Scientist: The surface this nanobody covers is a helical face, flanked by loops and a short stretch of strand, on a bacterial RelE/ParE family toxin from a type II toxin-antitoxin system.

The target is: MSNLPPTLTVKFFRTESGNEPVREWLIDLPRDDRKAVGTDIKTVQFGWPIGMPVVRKMEPDLWEVRIDLKEKIARVLFTVEARTMVLLHGFIKKSEKTPASDLETARQRKAALKRKR

The starting binder is: QVQLVESGGGLVQAGGSLRLSCAASGRTSSIDASAWFRRAPGKEREFVAAIQYSRGHLYYTDSVKGRFTISRDHAKNTVSLQMNSLRPEDTAVYYCAAFVYGDDDDLLYVSWGQGTRVTVSA

In silico complex, binder last:
Amino acid sequence: MSNLPPTLTVKFFRTESGNEPVREWLIDLPRDDRKAVGTDIKTVQFGWPIGMPVVRKMEPDLWEVRIDLKEKIARVLFTVEARTMVLLHGFIKKSEKTPASDLETARQRKAALKRKR
Amino acid sequence: QVQLVESGGGLVQAGGSLRLSCAASGRTSSIDASAWFRRAPGKEREFVAAIQYSRGHLYYTDSVKGRFTISRDHAKNTVSLQMNSLRPEDTAVYYCAAFVYGDDDDLLYVSWGQGTRVTVSA
Repeated sequence: MSNLPPTLTVKFFRTESGNEPVREWLIDLPRDDRKAVGTDIKTVQFGWPIGMPVVRKMEPDLWEVRIDLKEKIARVLFTVEARTMVLLHGFIKKSEKTPASDLETARQRKAALKRKR
Repeated sequence: QVQLVESGGGLVQAGGSLRLSCAASGRTSSIDASAWFRRAPGKEREFVAAIQYSRGHLYYTDSVKGRFTISRDHAKNTVSLQMNSLRPEDTAVYYCAAFVYGDDDDLLYVSWGQGTRVTVSA
């Protein structure tokens, strides 16, 4: 029985104060929603690179995991650095278009990662 | 604990068909999704297809859309991959994966089968 290693390691973005916003967001989700989000993140982790319908490329070095929940849509924005999938921002989507504020949050966190290298 | 056993691999000519099966045993009620991955000689593992149990959604990598169909028999705890119009580039070891949650709902791990070899000759 083989235990295949994942293609990517998963890491939560950590703020300068030590908070991990995506981890906190996941803990606050209802149980079934958390399971669905986690499963789709694992699919990306093991199947990278992967495209639509699971992952949408938003811009260079920024991707979105697309999670269709029972009556709502979740999104998790991430970047990939050196085979590490860094989870930047999670949110519940009210419309088809990703809000500009959620994209900007992810961009700022991605930029913060590159500065701390 | 969840155990997976794949079957249905073999040698087939290009244009032919095979049906892979993945039988799950153990704590199968803890599975929320199943997927097929494949690894060709000298290449990294790639995603092929997935089925999400709770949402009923199906996913396929682009290169297999229209040719492969993933399906689930809930009563038999079996996930299948029907592979039609096979091509030499589909040659790989195919692995079944199950996405398993623990009792506390915060644990997610992946259980894997042993792999089944598919060879597509020109």

Numbering runs sequentially along each chain, not by an antibody scheme. How do the two meet?

Colleague: The binder's CDR3 lies along the target helix from Arg31 to Phe46, CDR2 reaches the target's Asp40 and Asp68, and the framework covers its Leu4, Phe46 and Ile50. Nothing here is measured in a lab: both the structures and the verdicts are computed predictions.

Scientist: In the binder, His57 rests against the target's Asp68, while Tyr101 lies on Lys35 and hydrogen-bonds to its backbone and to Thr39. What is your verdict on H57R/Y101W: a help, a hindrance, or neither?

Colleague: A predicted help, and this mutant becomes the running best. Arg57 adds a salt bridge to Asp68, and Trp101 still lies on Lys35 and bonds to Thr39, though the backbone bonds go. Charge pairing and a broader ring could each contribute.

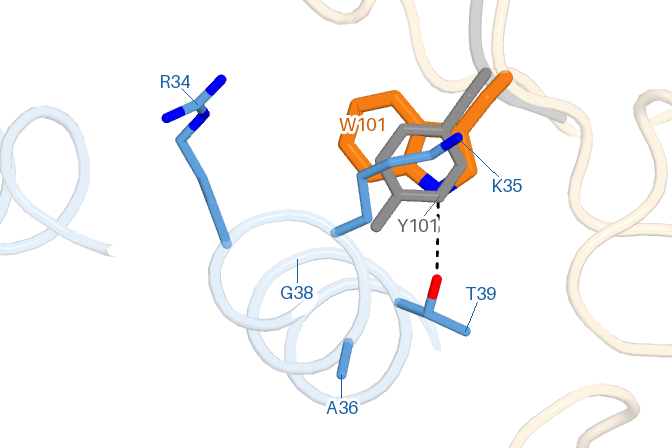
Y101W near target Lys35, Gly38 and Thr39, with the old side chain gray, the new one orange and target residues blue. Throughout, dashed lines are the polar contacts of just the one model drawn; a bond that most other predictions lack is treated as absent in the text.

Scientist: The binder's Asp32 hydrogen-bonds to the target's Thr39, and Asp105 pairs with its Arg31 and Lys35. Is D32G/D105S predicted to be the better binder?

Colleague: No, predicted worse. Gly32 hardly reaches Thr39, Ser105 finds no lasting partner, and CDR2 loses its bonds to the target's Asp40. Lost polar contacts probably matter, but either replacement could be responsible.

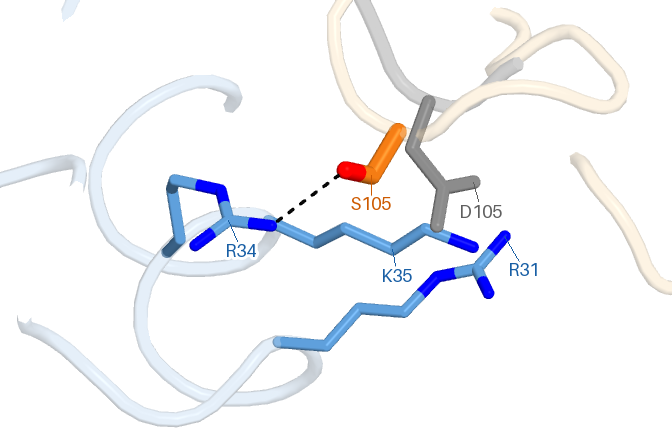
D105S beside target Arg31, Arg34 and Lys35.

Scientist: The binder's Gln52 hydrogen-bonds to the target's Asp40. Its Arg55 forms a salt bridge there too, touches Ala36 and bonds to the Asp68 backbone. Does Q52Y/R55G tend to improve or spoil binding?

Colleague: It tends to spoil it, in the prediction. Tyr52 still bonds to Asp40 and leans on the target's Thr39, but Gly55 holds nothing. I suspect the missing arginine, though this pair cannot establish that.

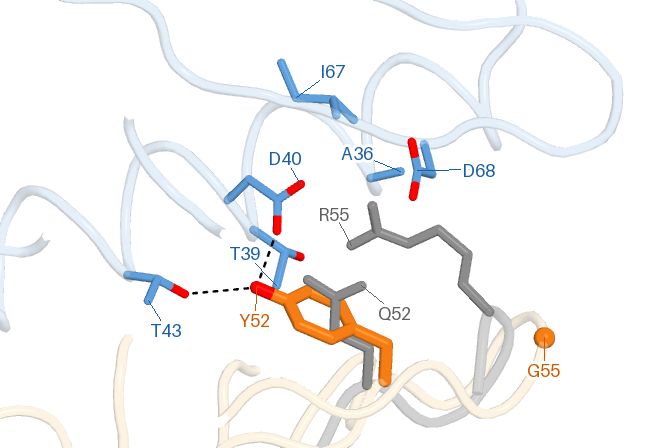
Q52Y/R55G with target Ala36, Thr39, Asp40 and Asp68.

Scientist: The binder's Phe99 sits against Thr39, Lys42 and Thr43 of the target helix, and its Asp32 bonds to Thr39. If D32S/F99I were made, would binding suffer?

Colleague: No, it is expected to hold steady, and the running best stays. Ser32 keeps the hydrogen bond and Ile99 covers the same residues, although CDR2's bonds to Asp40 go. Each replacement seems able to do its predecessor's local job.

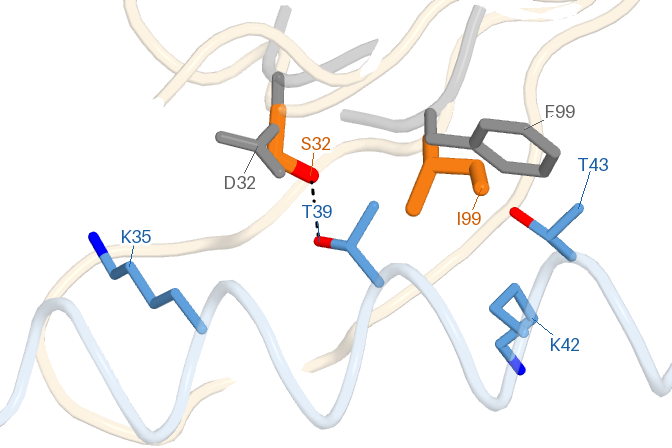
D32S/F99I with target Thr39, Lys42 and Thr43.

Scientist: The binder's Val110 nestles against the target's Lys42 and Phe46. Say we engineer in V110A. Gain, loss, or no real change?

Colleague: A predicted loss. Ala110 reaches Phe46 but no longer Lys42, and polar links to the target's Asp40 and Lys35 drop away elsewhere. Alanine is probably too small to fill this space.

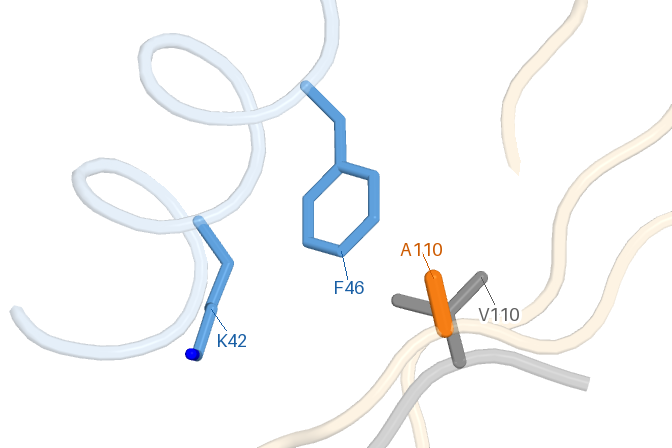
V110A beside target Lys42 and Phe46.

Scientist: R55Y/F99R replaces the binder's arginine at Asp40 and its ring against Thr39, Lys42 and Thr43. A help, a hindrance, or neither?

Colleague: A large predicted hindrance. The binder cannot be placed reliably, so there are no new contacts to read. A positive charge beside the target's Lys42 may be unfavorable, and tyrosine cannot supply the salt bridge.

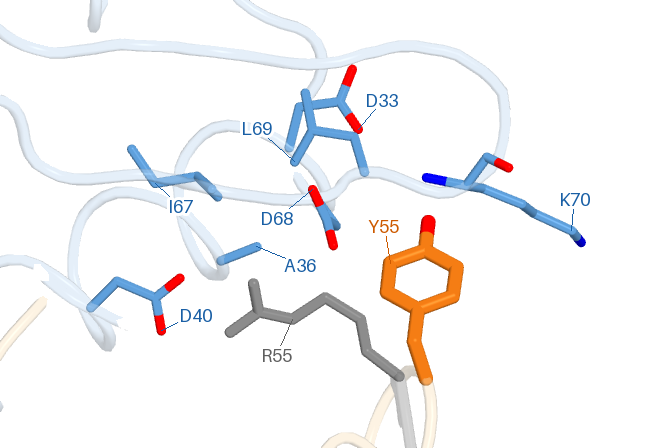
R55Y, laid onto the earlier design's pose, near target Ala36, Asp40 and Asp68.

Scientist: R55K keeps the charge where the binder's arginine meets the target's Ala36, Asp40 and Asp68 backbone. Is this mutant predicted to be the better binder?

Colleague: No, predicted worse. Lys55 gives up those partners for the target's Leu69, touching it and bonding to its backbone. Charge alone seems insufficient; arginine's branched tip can probably span acid and backbone as lysine's amine cannot.

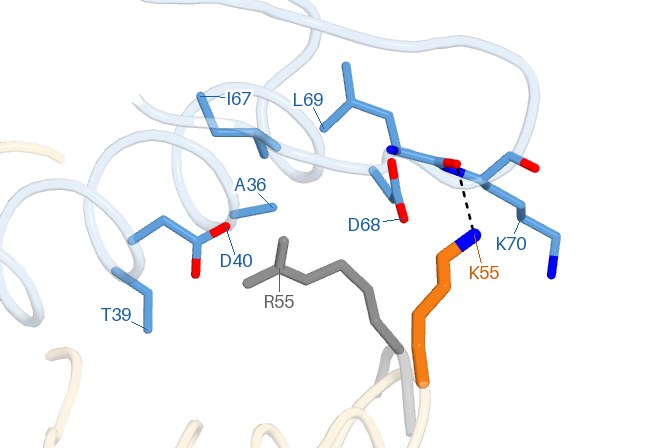
R55K with target Asp40, Asp68 and Leu69.

Scientist: Does F99Q, at the binder's ring against Thr39, Lys42 and Thr43, tend to improve or spoil binding?

Colleague: It is predicted to spoil it badly, and no dependable arrangement of the complex emerges. Those target residues are polar, but threonine methyl groups and the lysine stem offer a greasy surface that probably suits an amide poorly.

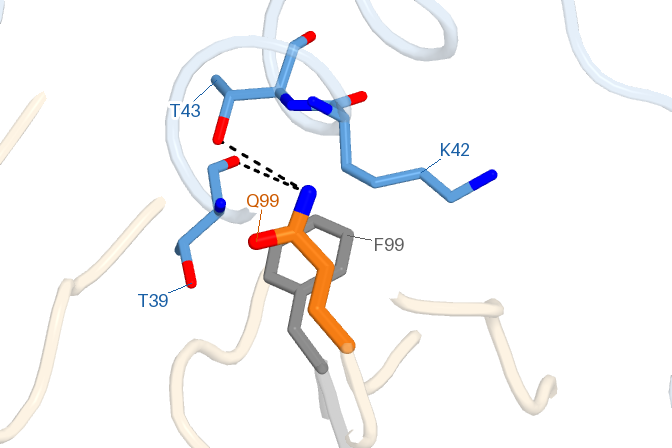
F99Q with target Thr39, Lys42 and Thr43.

Scientist: The binder's Ala33 only grazes the target's Thr39, while Trp101 bonds to that threonine and lies on Lys35. If A33N/W101Q were made, would binding suffer?

Colleague: Yes, modelled binding suffers. Asn33 settles against Thr39, and Gln101 touches and bonds to Lys35, but binder positions 32 and 101 both stop bonding to Thr39. That or the missing ring may explain it, though the replacements are not separated.

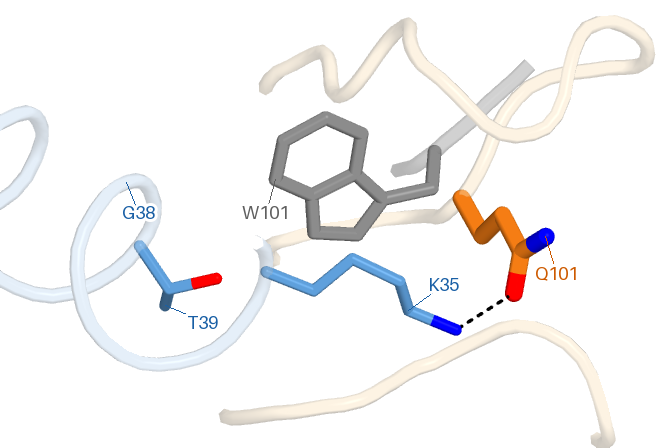
W101Q with target Lys35, Gly38 and Thr39.

Scientist: Say we engineer in F99E, putting an acid where the binder's ring meets Lys42 and the neighboring threonines. Gain, loss, or no real change?

Colleague: A large predicted loss, with the binder's placement uncertain. Any attraction to the target's lysine is probably outweighed by losing hydrophobic contact and stripping water from a charge.

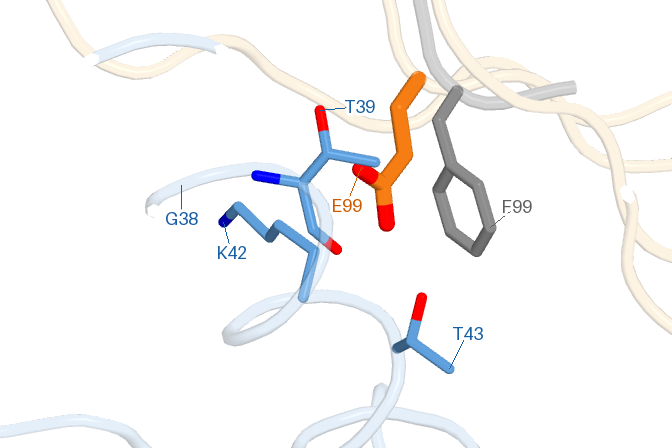
F99E with target Gly38, Thr39, Lys42 and Thr43.

Scientist: Beside Phe99's patch, the binder's Leu108 touches the target's Gly38 and Lys42, bonding to the lysine through its own backbone. What is your verdict on F99V/L108V?

Colleague: A large hindrance in the prediction, leaving no trustworthy structure. Both side chains stay hydrophobic but shrink, so together they may leave the helix poorly covered.

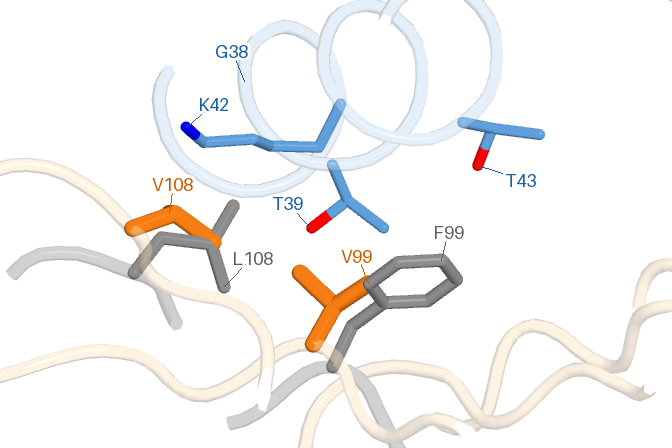
F99V/L108V with target Gly38, Thr39, Lys42 and Thr43.

Scientist: The binder's Tyr59 lies over Pro53 and Val54 in a target loop. Is Y59V predicted to be the better binder?

Colleague: Yes, predicted better, so Val59 joins the running best. It touches only Pro53, and the contacts do not explain the gain. A compact side chain may simply fit more easily there.

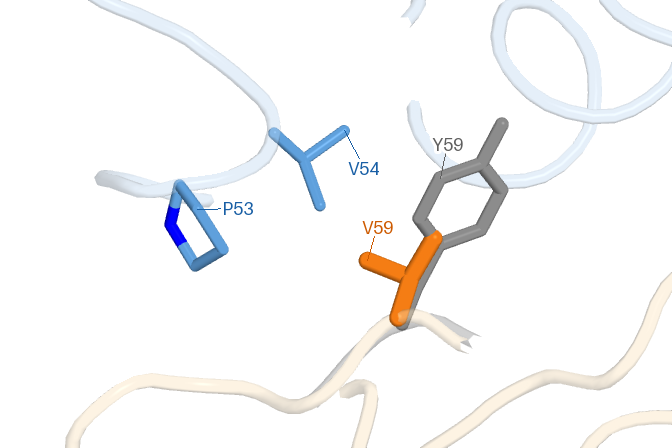
Y59V beside target Pro53 and Val54, with the old binder laid onto the new pose.

Scientist: The binder's Asp105 now rests on the target's Arg31 and forms a salt bridge with it. Does D105N tend to improve or spoil binding?

Colleague: It seems to do neither in the prediction, and is not kept. Asn105 hydrogen-bonds to the target's Arg34 instead, which suggests the salt bridge is dispensable.

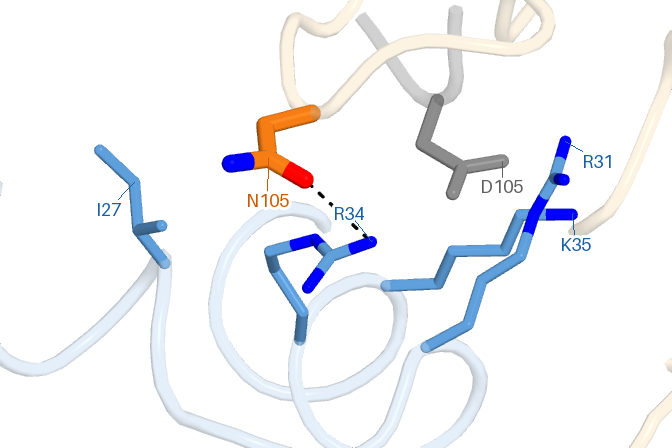
D105N with target Arg31, Arg34 and Lys35.

Scientist: The binder's Ala33 still just brushes the target's Thr39. If A33Q were made, would binding suffer?

Colleague: No, predicted binding actually improves greatly, making this the running best. Gln33 lies against Thr39 and hydrogen-bonds to the target's Thr43, while the binder's Leu108 also gains contact with Thr39. Glutamine seems long enough to fill a gap and reach a hydroxyl a helical turn away.

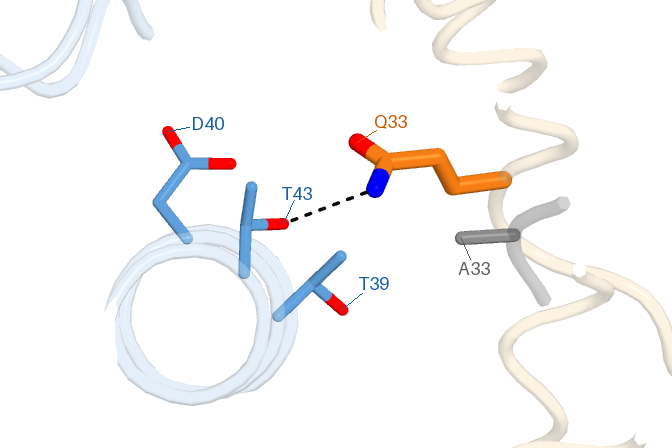
A33Q with target Thr39, Asp40 and Thr43.

Scientist: The binder's Ser111 makes only glancing contact with the target's Met1. Say we engineer in S111G. Gain, loss, or no real change?

Colleague: No real change is predicted, so serine stays. Gly111 has no stable partner, and there is probably little to lose here.

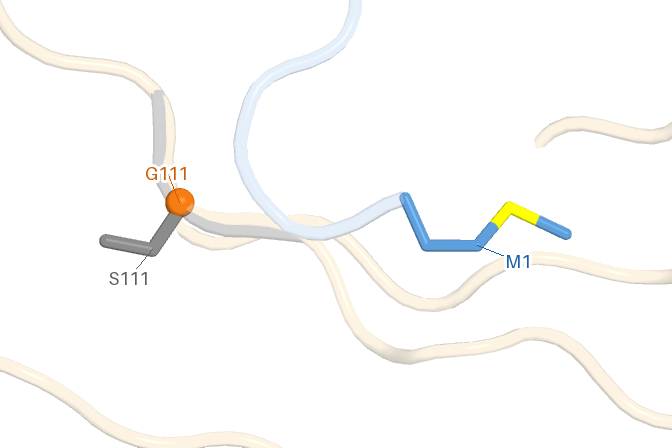
S111G near target Met1.

Scientist: R55I puts a branched hydrocarbon where the binder's arginine meets the target's Ala36, Asp40 and Asp68 backbone. A help, a hindrance, or neither?

Colleague: A predicted hindrance. Ile55 leans on the target's Asp68 and Lys70, and the binder's Arg57 trades a bond to the Leu69 backbone for a salt bridge with Asp68. That apparently does not repay Arg55's lost polar bonds.

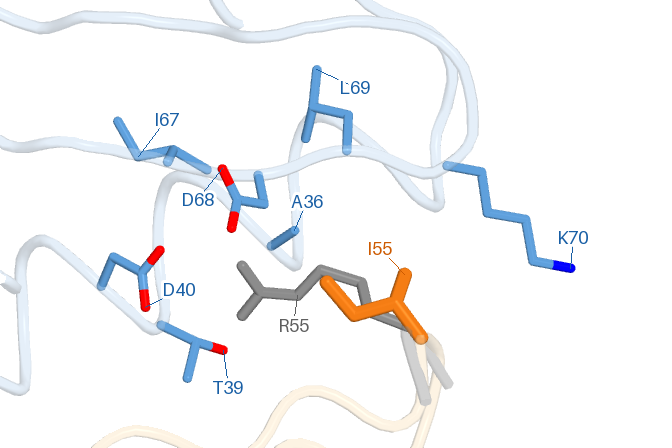
R55I with target Asp40, Asp68 and Lys70.

Scientist: In the running best, Asp105 pairs with the target's Arg31 and Lys35. Is D105W predicted to be the better binder?

Colleague: No, predicted comparable, so aspartate stays. Trp105 makes no persistent contact with the target. Those salt bridges may add little because water competes for the charges.

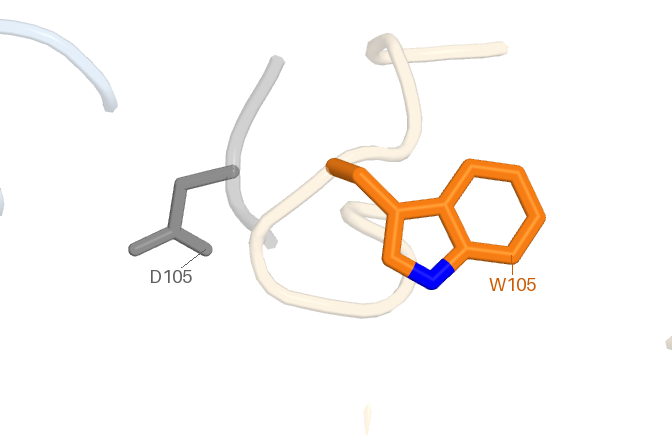
D105W, with the old binder laid onto the new pose and no target residue close enough to draw.

Scientist: The binder's Arg55 spans the target's Asp40 and Asp68 backbone, and its Leu108 lies against Thr39 and Lys42. Does R55W/L108Q tend to improve or spoil binding?

Colleague: It tends to spoil predicted binding. Trp55 rests on the target's Leu69 and Lys70, while Gln108 bonds to Thr39 and still touches Lys42. The binder's Arg57 picks up Asp40, but its Gln33 and Gln52 lose their hydrogen bonds. That disturbed network is a plausible cause, and either replacement may contribute.

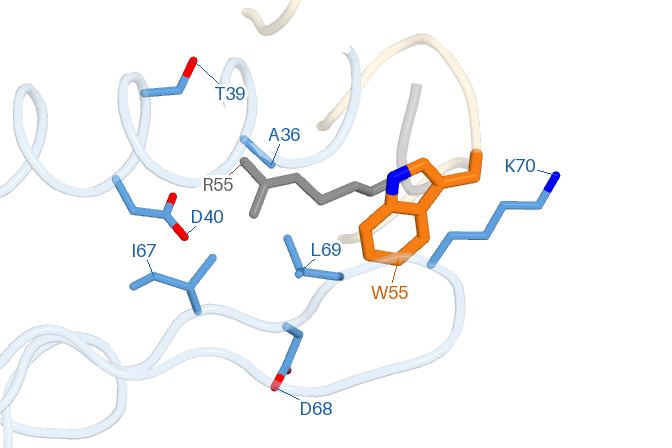
R55W with target Asp40, Asp68, Leu69 and Lys70.

Scientist: Which design ranks highest overall?

Colleague: The one carrying A33Q/H57R/Y59V/Y101W. It is predicted to bind far better than the start, with a confidently modelled interface.

Its sequence is: QVQLVESGGGLVQAGGSLRLSCAASGRTSSIDQSAWFRRAPGKEREFVAAIQYSRGRLVYTDSVKGRFTISRDHAKNTVSLQMNSLRPEDTAVYYCAAFVWGDDDDLLYVSWGQGTRVTVSA

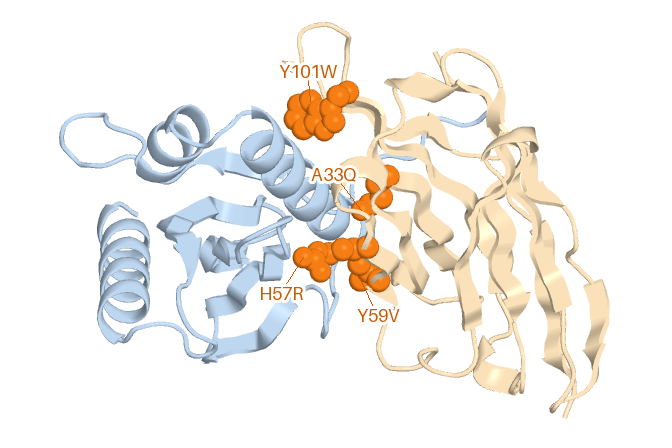
The whole final complex, target pale blue and binder pale orange, with side chains that differ from the start as orange spheres.

Scientist: So what does this target want from a binder?

Colleague: Along the target helix, the predictions favor substantial hydrophobic side chains: the binder's Phe99, Val110 and probably Leu108. Isoleucine passes at 99 alongside D32S, but glutamine or glutamate there, or shrinking 99 and 108 together, is very costly. Trimming Val110 to alanine also hurts.

Around that core they favor hydrogen bonds to the target's threonines, notably from Gln33 to Thr43, with Asp32 and Trp101 meeting Thr39. At the target's Asp40 and Asp68 they favor keeping Arg55, since every mutant replacing it fares worse. Arg57 and Trp101 are supported as a pair, and valine is preferred to tyrosine at binder position 59.

The binder's positions 105 and 111 tolerate the single replacements tried. Its framework residues Phe37, Arg45, Phe47, Tyr95 and Trp112 cover the target's hydrophobic patch around Leu4, Phe46 and Ile50, but they are never varied, so the case for keeping them rests on modelled contacts alone.